A helical surface that mixes aliphatic and aromatic side chains with charged ones poses a double problem: a binder has to cover the nonpolar groups while leaving each nearby charge a partner or access to water. Here that surface belonged to an AraC family transcriptional regulator from Lachnospiraceae, possibly a single domain of it, and the binder was a nanobody. All structures and effects on binding came from computation, and none was measured.

Target sequence: MNLDYLSHIFSTKTGASLSSYIMDERMAAAKRLLATTSFSPQQICDQIGIANVSYFYRQFKKSSGVTPQQYREKHFHG

Starting nanobody: QVQLQESGGGLVQAGGSLRLSCAASGTIAILHIDGWYRQAPGKEREFVATILGSGLTIYADSVKGRFTISRDNAKNTVYLQMNSLKPEDTAVYYCAVLDLNGRIRSYWGQGTQVTVSS

Modelled complex:
Amino acid sequence: MNLDYLSHIFSTKTGASLSSYIMDERMAAAKRLLATTSFSPQQICDQIGIANVSYFYRQFKKSSGVTPQQYREKHFHG
Amino acid sequence: QVQLQESGGGLVQAGGSLRLSCAASGTIAILHIDGWYRQAPGKEREFVATILGSGLTIYADSVKGRFTISRDNAKNTVYLQMNSLKPEDTAVYYCAVLDLNGRIRSYWGQGTQVTVSS
């Protein structure tokens, strides 16, 4: 219902897909969790709504250019 | 487990203004999208405005320039400022939250009546 309608409106008004926007927001949240918590990859996936950890790793590397572990090593300040 | 409560509706003359509020109770996921929708008698529910986690706003063409959506994260409240109201804006206004954490879920308020008289 509203997800499908919002997706249509999103694409017509912004020129981008809602699914791409949601994935970008999930990656931003993952970065924050990596920097501020010791959550495992599975715990991060649970928080950001990704069911498959392997898929998370691929998307995170695509988004940030590094693995979640590498990102944490550079940014952790928890 | 999110409950939404709209307020701020009422009767206003054309050209007037109203501010709708939608207060969320319960735990909202850190990832969510907030929106306003409306339904006039005999019509389908239609999109009015949405605000994304990034702060980006999207409006229906019929309200662009007159309505402003905003969000107060500390209060878990989303607002719809409605200016230059027209009789065509008469509807029940619903807030909605699209929870992006875990399974994607949508939550709806009960609605608040806005009536614009000419």
């Amino acid at each position: 219902m509203n997800l499908d309608y919002l997706s249509h409106i999103f694409s017509t008004k912004t020129g981008a897909s809602l699914s791409s926007y949601i994935m970008d927001e999930r990656m931003a949240a993952a970065k924050r969790l990596l920097a501020t918590t010791s959550f495992s990859p599975q715990q991060i996936c649970d928080q950001i709504g990704i069911a498959n950890v392997s898929y998370f790793y691929r998307q995170f590397k695509k988004s940030s250019g590094v693995t979640p572990q590498q990102y944490r090593e550079k940014h952790f300040h928890g | 487990q999110v409950q939404l409560q709209e307020s701020g509706g009422g009767l206003v003359q054309a050209g007037g203004s109203l501010r709708l509020s939608c207060a969320a109770s319960g735990t909202i996921a850190i990832l969510h999208i907030d929106g306003w929708y409306r339904q006039a008698p005999g019509k389908e529910r239609e999109f009015v405005a949405t605000i994304l986690g990034s702060g980006l706003t999207i409006y229906a063409d019929s309200v662009k320039g007159r309505f402003t959506i905003s969000r107060d994260n500390a209060k878990n409240t989303v607002y719809l400022q409605m200016n230059s109201l027209k009789p065509e804006d008469t509807a029940v206004y619903y807030c909605a939250v699209l929870d992006l954490n875990g399974r994607i879920r949508s939550y709806w308020g009960q609605g608040t009546q806005v009536t614009v008289s000419s």

Residues were numbered sequentially along each chain, not by an antibody scheme. Each mutant was made from the incumbent, the best design up to that point, and compared with it. The first incumbent was the starting nanobody, which the model could not place on the target with confidence.

The first mutant carried Ser54→Phe in CDR2, where the serine had no assignable contacts. It was about as likely to bind, by the model, and was not kept. Its placement remained uncertain, so an extra aromatic ring here was apparently not enough to anchor the nanobody.

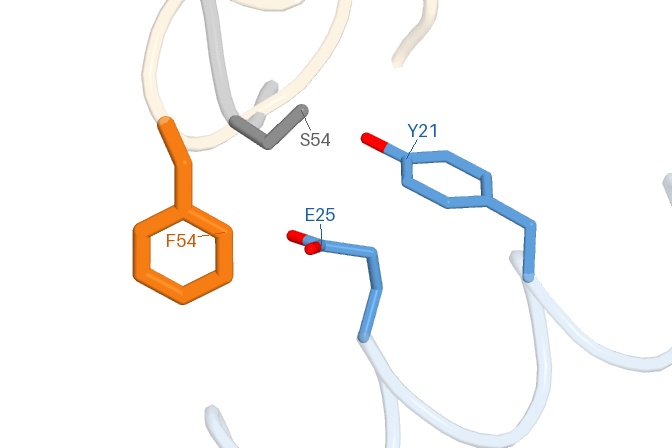
Ser54→Phe is shown with target Tyr21 and Glu25, with the old side chain gray, the new one orange and target residues blue. Only one of the repeated predictions is pictured each time, with dashes for its possible hydrogen bonds; the discussion ignores those that don't recur across predictions.

Tyr59→Gln replaced a CDR2 aromatic residue, also without a known partner, with a smaller amide. Predicted binding was essentially unchanged, and the starting design stayed. There was still no reliable complex from which to read a reason.

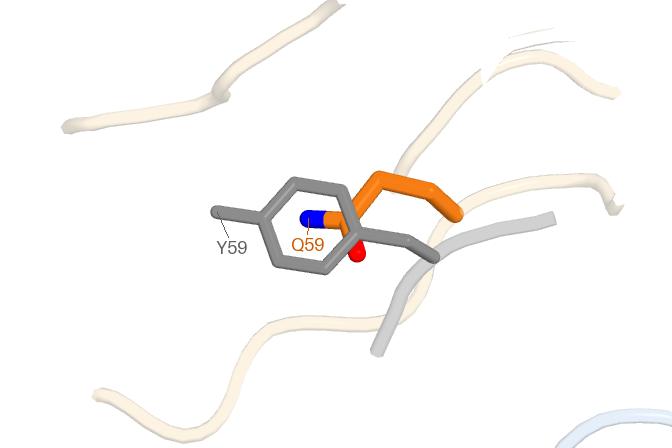
Tyr59→Gln is shown, with no target residue near enough to draw.

Ile30→Glu in CDR1 came together with Thr50→Ser in CDR2, neither old residue having defined contacts. The pair was predicted to impair binding and was dropped. Both substitutions reduced nonpolar surface and one added a charge, but with the docking still unsettled, neither could be singled out.

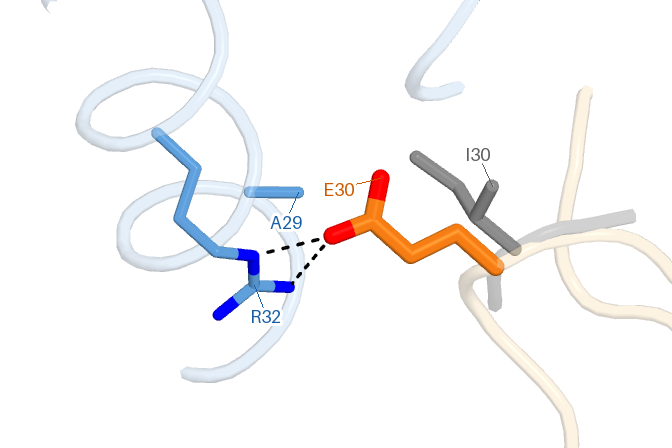
Ile30→Glu is shown with target Ala29 and Arg32.

In CDR3, Gly102→Val put a branched side chain on a residue with no established contact. This mutant was more likely to bind, by the model, and became the incumbent. The nanobody now took a defined position, with Val102 resting against target Gly49, Ile50 and Ala51. Valine probably supplied a small hydrophobic anchor on that target loop, and it may also have limited the flexibility of CDR3.

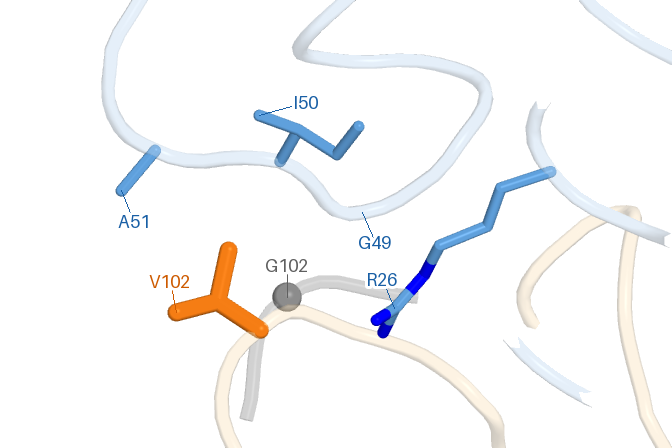
Gly102→Val is shown with target Arg26, Gly49, Ile50 and Ala51, with the old binder laid onto the new pose.

The next mutant combined Leu52→Ile in CDR2 with Leu98→Gln in CDR3. Leu52 had lain against target Phe10 and Tyr21, while Leu98 only grazed target Leu3 and Leu6. Together the substitutions were predicted to improve binding, and both were carried forward. Ile52 kept the two aromatic partners and added target Leu18, and Gln98 settled against target Leu3. Nearby, binder Gly53 lost a backbone hydrogen bond to target Tyr21, but binder Leu56 now met that ring, and binder Ser54 formed side-chain and backbone hydrogen bonds to target Glu25. A better seated CDR2 was a plausible cause, although the credit could not be divided between the substitutions.

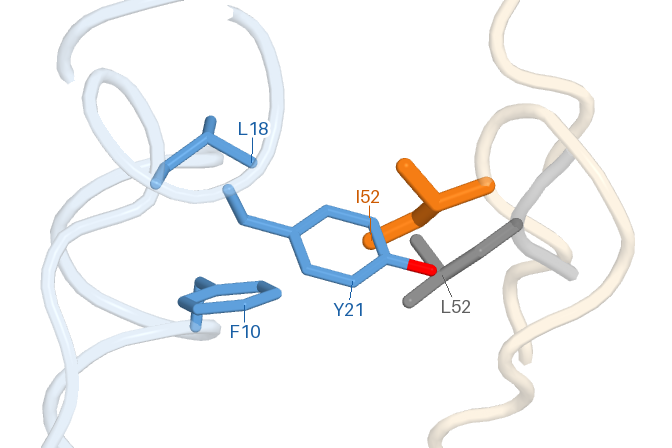
Leu52→Ile is shown with target Phe10, Leu18 and Tyr21.

Ser54→Leu and Leu56→Gly were then made together in CDR2, replacing the serine bonded to target Glu25 and the leucine covering target Phe10 and Tyr21. By the model, the mutant was far less likely to bind, and it was discarded. Leu54 lay against Glu25 and kept the backbone bond, but had no hydroxyl for the second one. Gly56 hardly reached Tyr21, and binder Val102 lost touch with target Ile50. Uncovering the aromatic rings may have been costly, though the glycine was not tested alone.

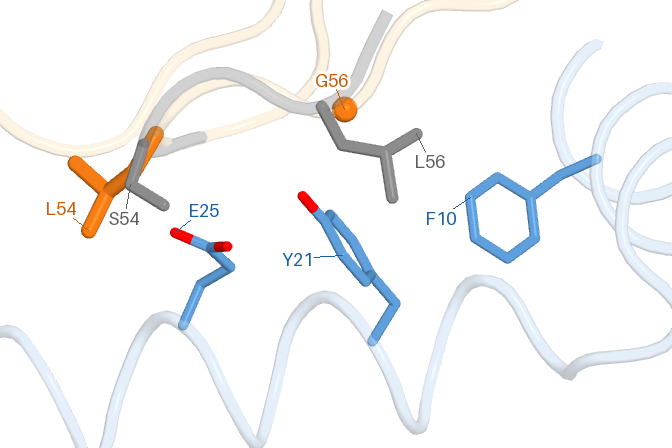
Ser54→Leu and Leu56→Gly are shown with target Phe10, Tyr21 and Glu25.

Ile58→Glu changed a CDR2 residue that had leaned on target Phe10 and Lys13. The substitution was predicted to impair binding severely and was rejected. The model could no longer dock the nanobody reliably. Although glutamate can pair with lysine, this position seemed to need nonpolar contact with the phenyl ring and perhaps the lysine's hydrocarbon stem.

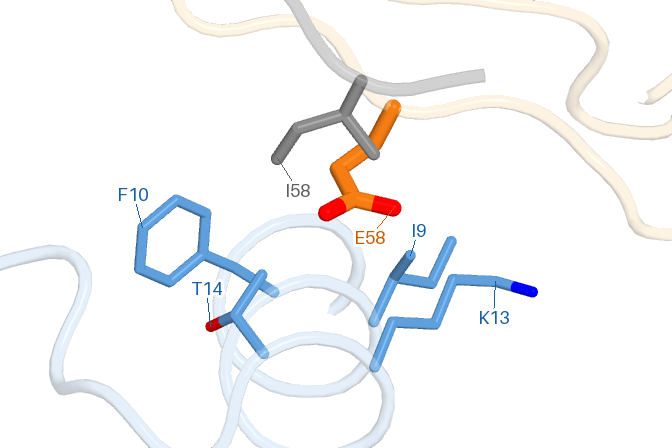
Ile58→Glu is shown with target Ile9, Phe10, Lys13 and Thr14.

Gly53→Arg placed a long cation in CDR2, where glycine had only brushed target Glu25. The mutant was less likely to bind, by the model, so the incumbent stood. Arg53 ended up close to target Arg32, and binder Ser54 lost its backbone bond to Glu25. Repulsion and that lost bond probably outweighed two gains, a hydrogen bond from Ser54 to target Tyr21 and contact between binder Ile104 and target Leu3.

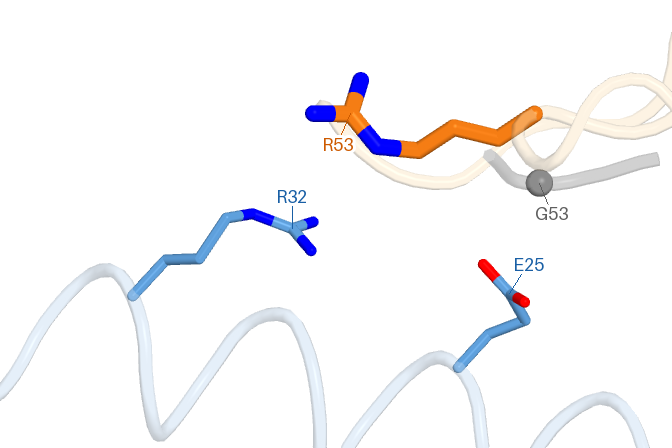
Gly53→Arg is shown with target Glu25 and Arg32.

Leu56→Phe enlarged the CDR2 side chain lying over target Phe10 and Tyr21. It made no appreciable difference to predicted binding, and leucine was retained. Phe56 held both partners and also reached target Thr14, which suggested that leucine already provided most of the useful coverage.

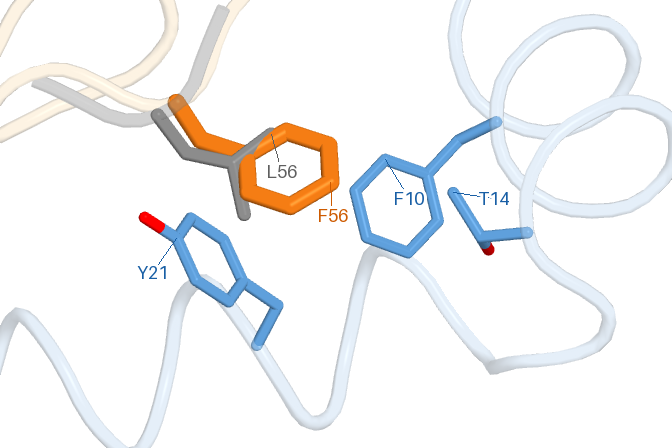
Leu56→Phe is shown with target Phe10, Thr14 and Tyr21.

Leu100→Asn altered a CDR3 residue that had nestled against target Ile22 while its backbone hydrogen-bonded to target Arg26. The model judged this mutant much less likely to bind, and it was set aside. No dependable complex remained. Asparagine is roughly the shape of leucine but polar, so the likely cause was the loss of a hydrophobic anchor at Ile22.

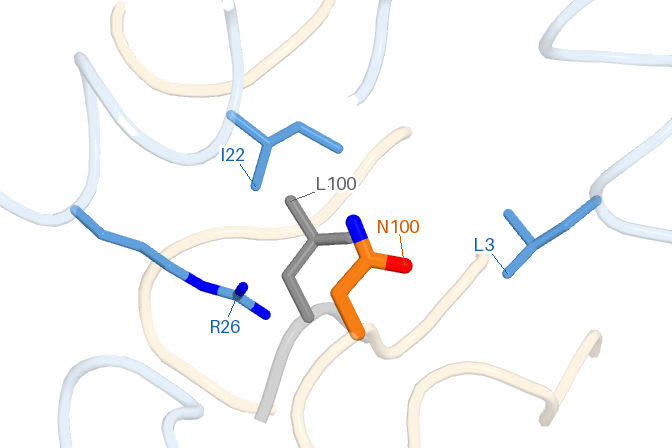
Leu100→Asn is shown with target Leu3, Ile22 and Arg26.

Another mutant paired Ser54→Gln with Leu100→Ile, replacing the binder's partner for target Glu25 and its partner for target Ile22 and Arg26. The combination was predicted to impair binding greatly and was not adopted. Gln54 made neither hydrogen bond and only skimmed target Tyr21, Glu25 and Arg32. Ile100 preserved the leucine's contacts, but binder Leu31 in CDR1 came away from target Ala29 and Ile48. Either the missing bonds or a shift caused by isoleucine's different branching could have been responsible.

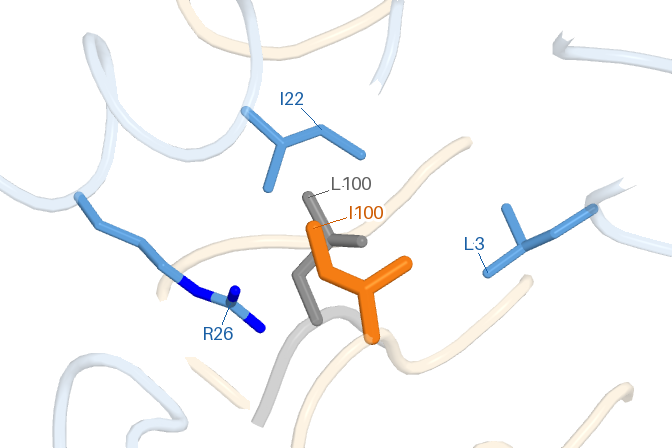
Leu100→Ile is shown with target Leu3, Ile22 and Arg26.

Tyr59→Asp introduced an acid in CDR2, where the tyrosine had made only glancing contact with target Lys13. It was predicted to improve binding and joined the incumbent. Asp59 formed a backbone hydrogen bond to Lys13, and binder Ile33 gained contact with target Met1, while binder Val102 slipped off target Ile50. Since the new bond used the backbone, aspartate may have helped by adjusting the local fit, with its charge also suiting the nearby lysine.

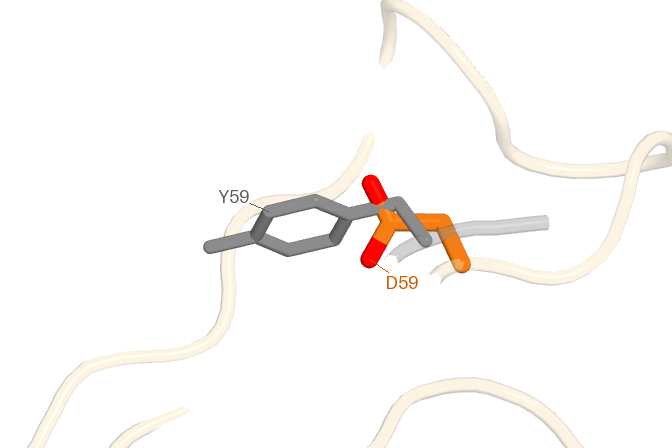
Tyr59→Asp is shown, with no target residue within drawing range.

In CDR1, Ile33→Tyr replaced the side chain touching target Met1 and Leu6. Binding became far less likely, by the model, and isoleucine stayed. The nanobody lost its defined placement, perhaps because a long ring with a polar tip could not fit where a compact aliphatic group had been.

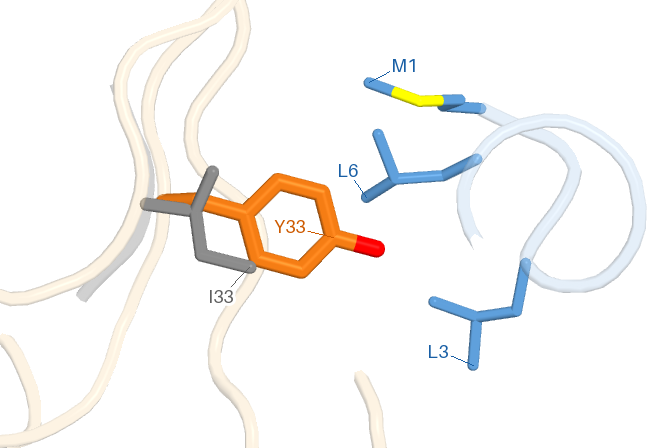
Ile33→Tyr is shown with target Met1, Leu3 and Leu6.

Ile104→Gln changed a CDR3 residue that had no lasting contact with the target. The model rated the mutant more likely to bind, making it the new incumbent. Gln104 had no steady partner either, although contact between binder Gln98 and target Leu3 firmed up again. A polar group may have suited an exposed position, but the contacts did not clearly explain the gain.

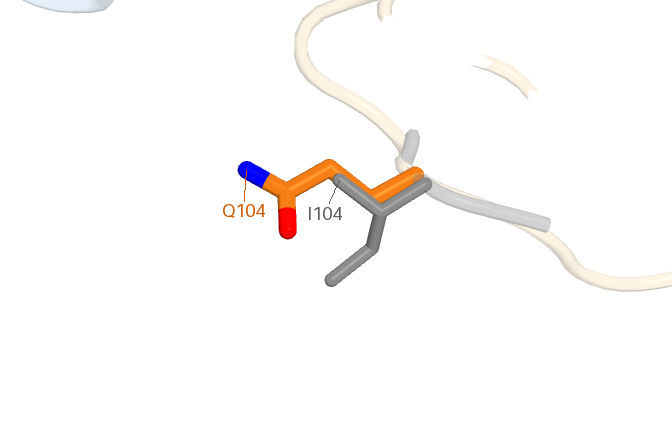
Ile104→Gln is shown, with no target residue close enough to appear.

Ser54→Phe was next combined with Leu56→Arg. The serine had been doubly hydrogen-bonded to target Glu25, and the leucine had covered target Phe10 and Tyr21. Predicted binding stayed about level, and the incumbent was kept. Phe54 retained the backbone bond and spread over target Glu25, Ala28, Ala29 and Arg32. Arg56 lay along Tyr21, and both it and binder Ile52 made backbone hydrogen bonds to that tyrosine. These gains apparently balanced the loss of the serine's side-chain bond, the leucine's contact with Phe10, and the contact of binder Gln98 with target Leu3.

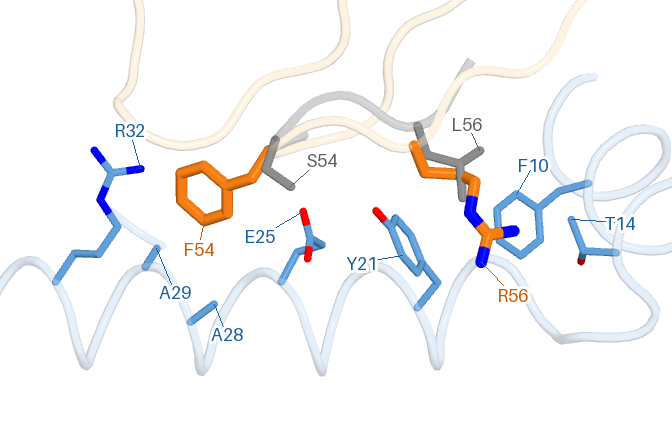
Ser54→Phe and Leu56→Arg are shown with target Phe10, Thr14, Tyr21, Glu25, Ala28, Ala29 and Arg32.

Leu100→Gln put an amide in place of the CDR3 leucine resting on target Ile22. It was predicted to impair binding sharply and was dropped. Gln100 made only faint contact with target Ile22, Arg26, Ile48 and Gly49. As with asparagine, a polar side chain seemed unable to replace the hydrophobic packing.

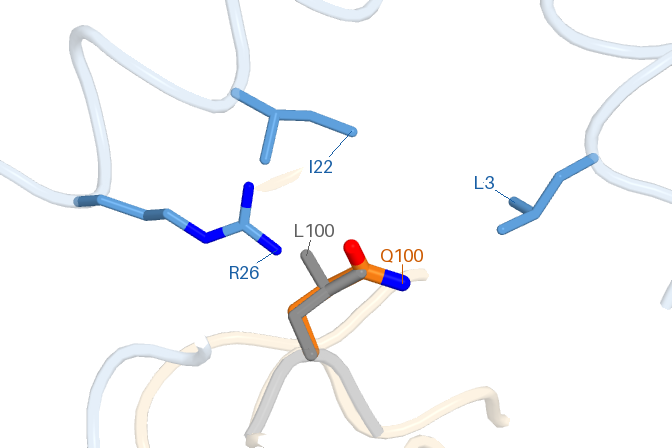
Leu100→Gln is shown with target Leu3, Ile22 and Arg26.

Leu56→Arg was also made alone, again replacing the leucine on target Phe10 and Tyr21. By the model, this mutant was about as likely to bind as the incumbent, which remained in place. Arg56 lay against target Thr14 and Tyr21. Leucine, phenylalanine and arginine thus served similarly, probably because each was large enough to cover the tyrosine.

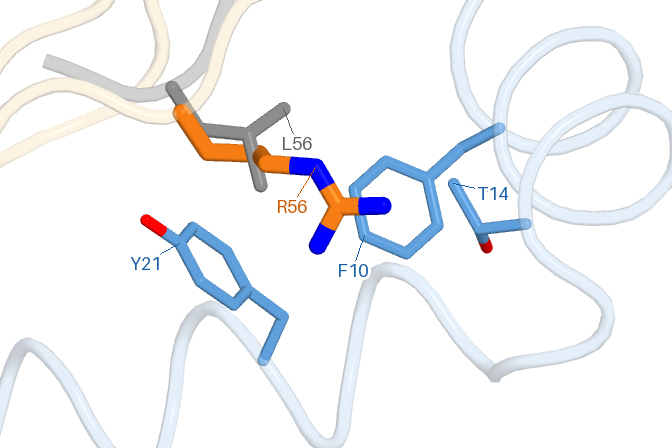
Leu56→Arg is shown with target Phe10, Thr14 and Tyr21.

Ile58→Gln put a neutral polar group at the CDR2 position touching target Phe10 and Lys13. The substitution was predicted to impair binding and was not kept. Gln58 still met both residues, but two binder backbone bonds disappeared, from Asp59 to target Lys13 and from Ser54 to target Glu25, while Ser54 gained a bond to target Tyr21. Taken with the larger penalty for glutamate, this suggested that a nonpolar residue here helped hold CDR2 in position.

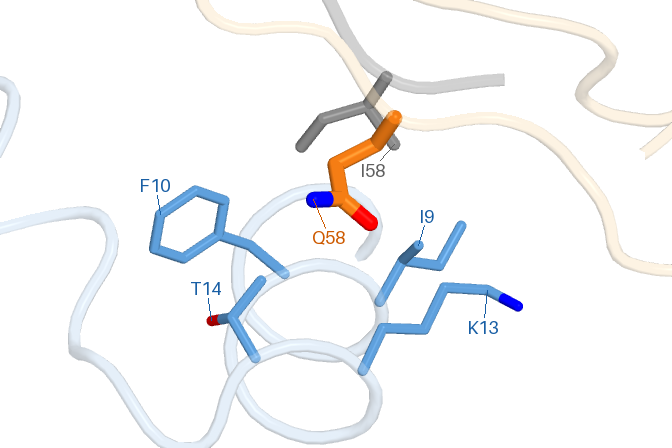
Ile58→Gln is shown with target Ile9, Phe10, Lys13 and Thr14.

The best design overall carried Leu52→Ile, Tyr59→Asp, Leu98→Gln, Gly102→Val and Ile104→Gln. By the model, it was far more likely to bind than the starting nanobody, and its interface was predicted with confidence.

Final nanobody: QVQLQESGGGLVQAGGSLRLSCAASGTIAILHIDGWYRQAPGKEREFVATIIGSGLTIDADSVKGRFTISRDNAKNTVYLQMNSLKPEDTAVYYCAVQDLNVRQRSYWGQGTQVTVSS

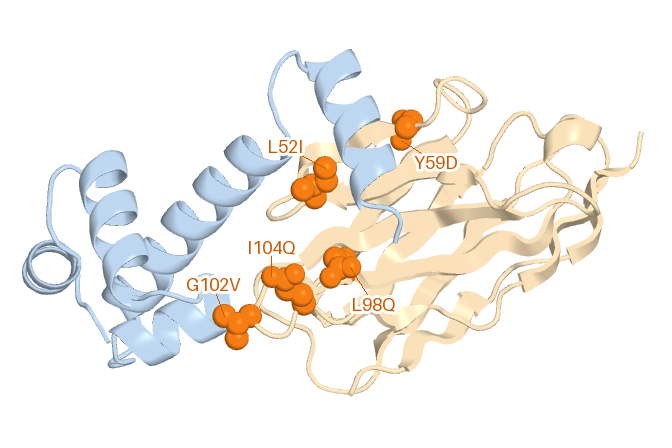
The whole final complex is shown with the target pale blue, the binder pale orange and the side chains that differ from the start as orange spheres.

For this target, the predictions favored a spread of aliphatic binder side chains: Ile33 on target Met1 and Leu6, Ile52 on target Phe10, Leu18 and Tyr21, Ile58 on target Phe10 and Lys13, Leu100 on target Ile22, and Val102 on target Asp46, Gly49 and Ile50. Framework residues, never varied, extended the interface, with binder Tyr37 on target Met1, binder Phe47 on target Tyr5, Leu6 and Ile9, and a salt bridge from binder Asp61 to target Lys13.

Around that core, the favored design made backbone hydrogen bonds from binder positions 54, 59 and 102 to target Glu25, Lys13 and Asp46, respectively, and had glutamine at positions 98 and 104. Binder position 56 accepted varied side chains large enough to cover target Tyr21. The predictions argued against polar residues at binder positions 58 and 100, tyrosine at 33, arginine at 53 beside target Arg32, and combinations that uncovered target Tyr21 or gave up both hydrogen bonds to target Glu25.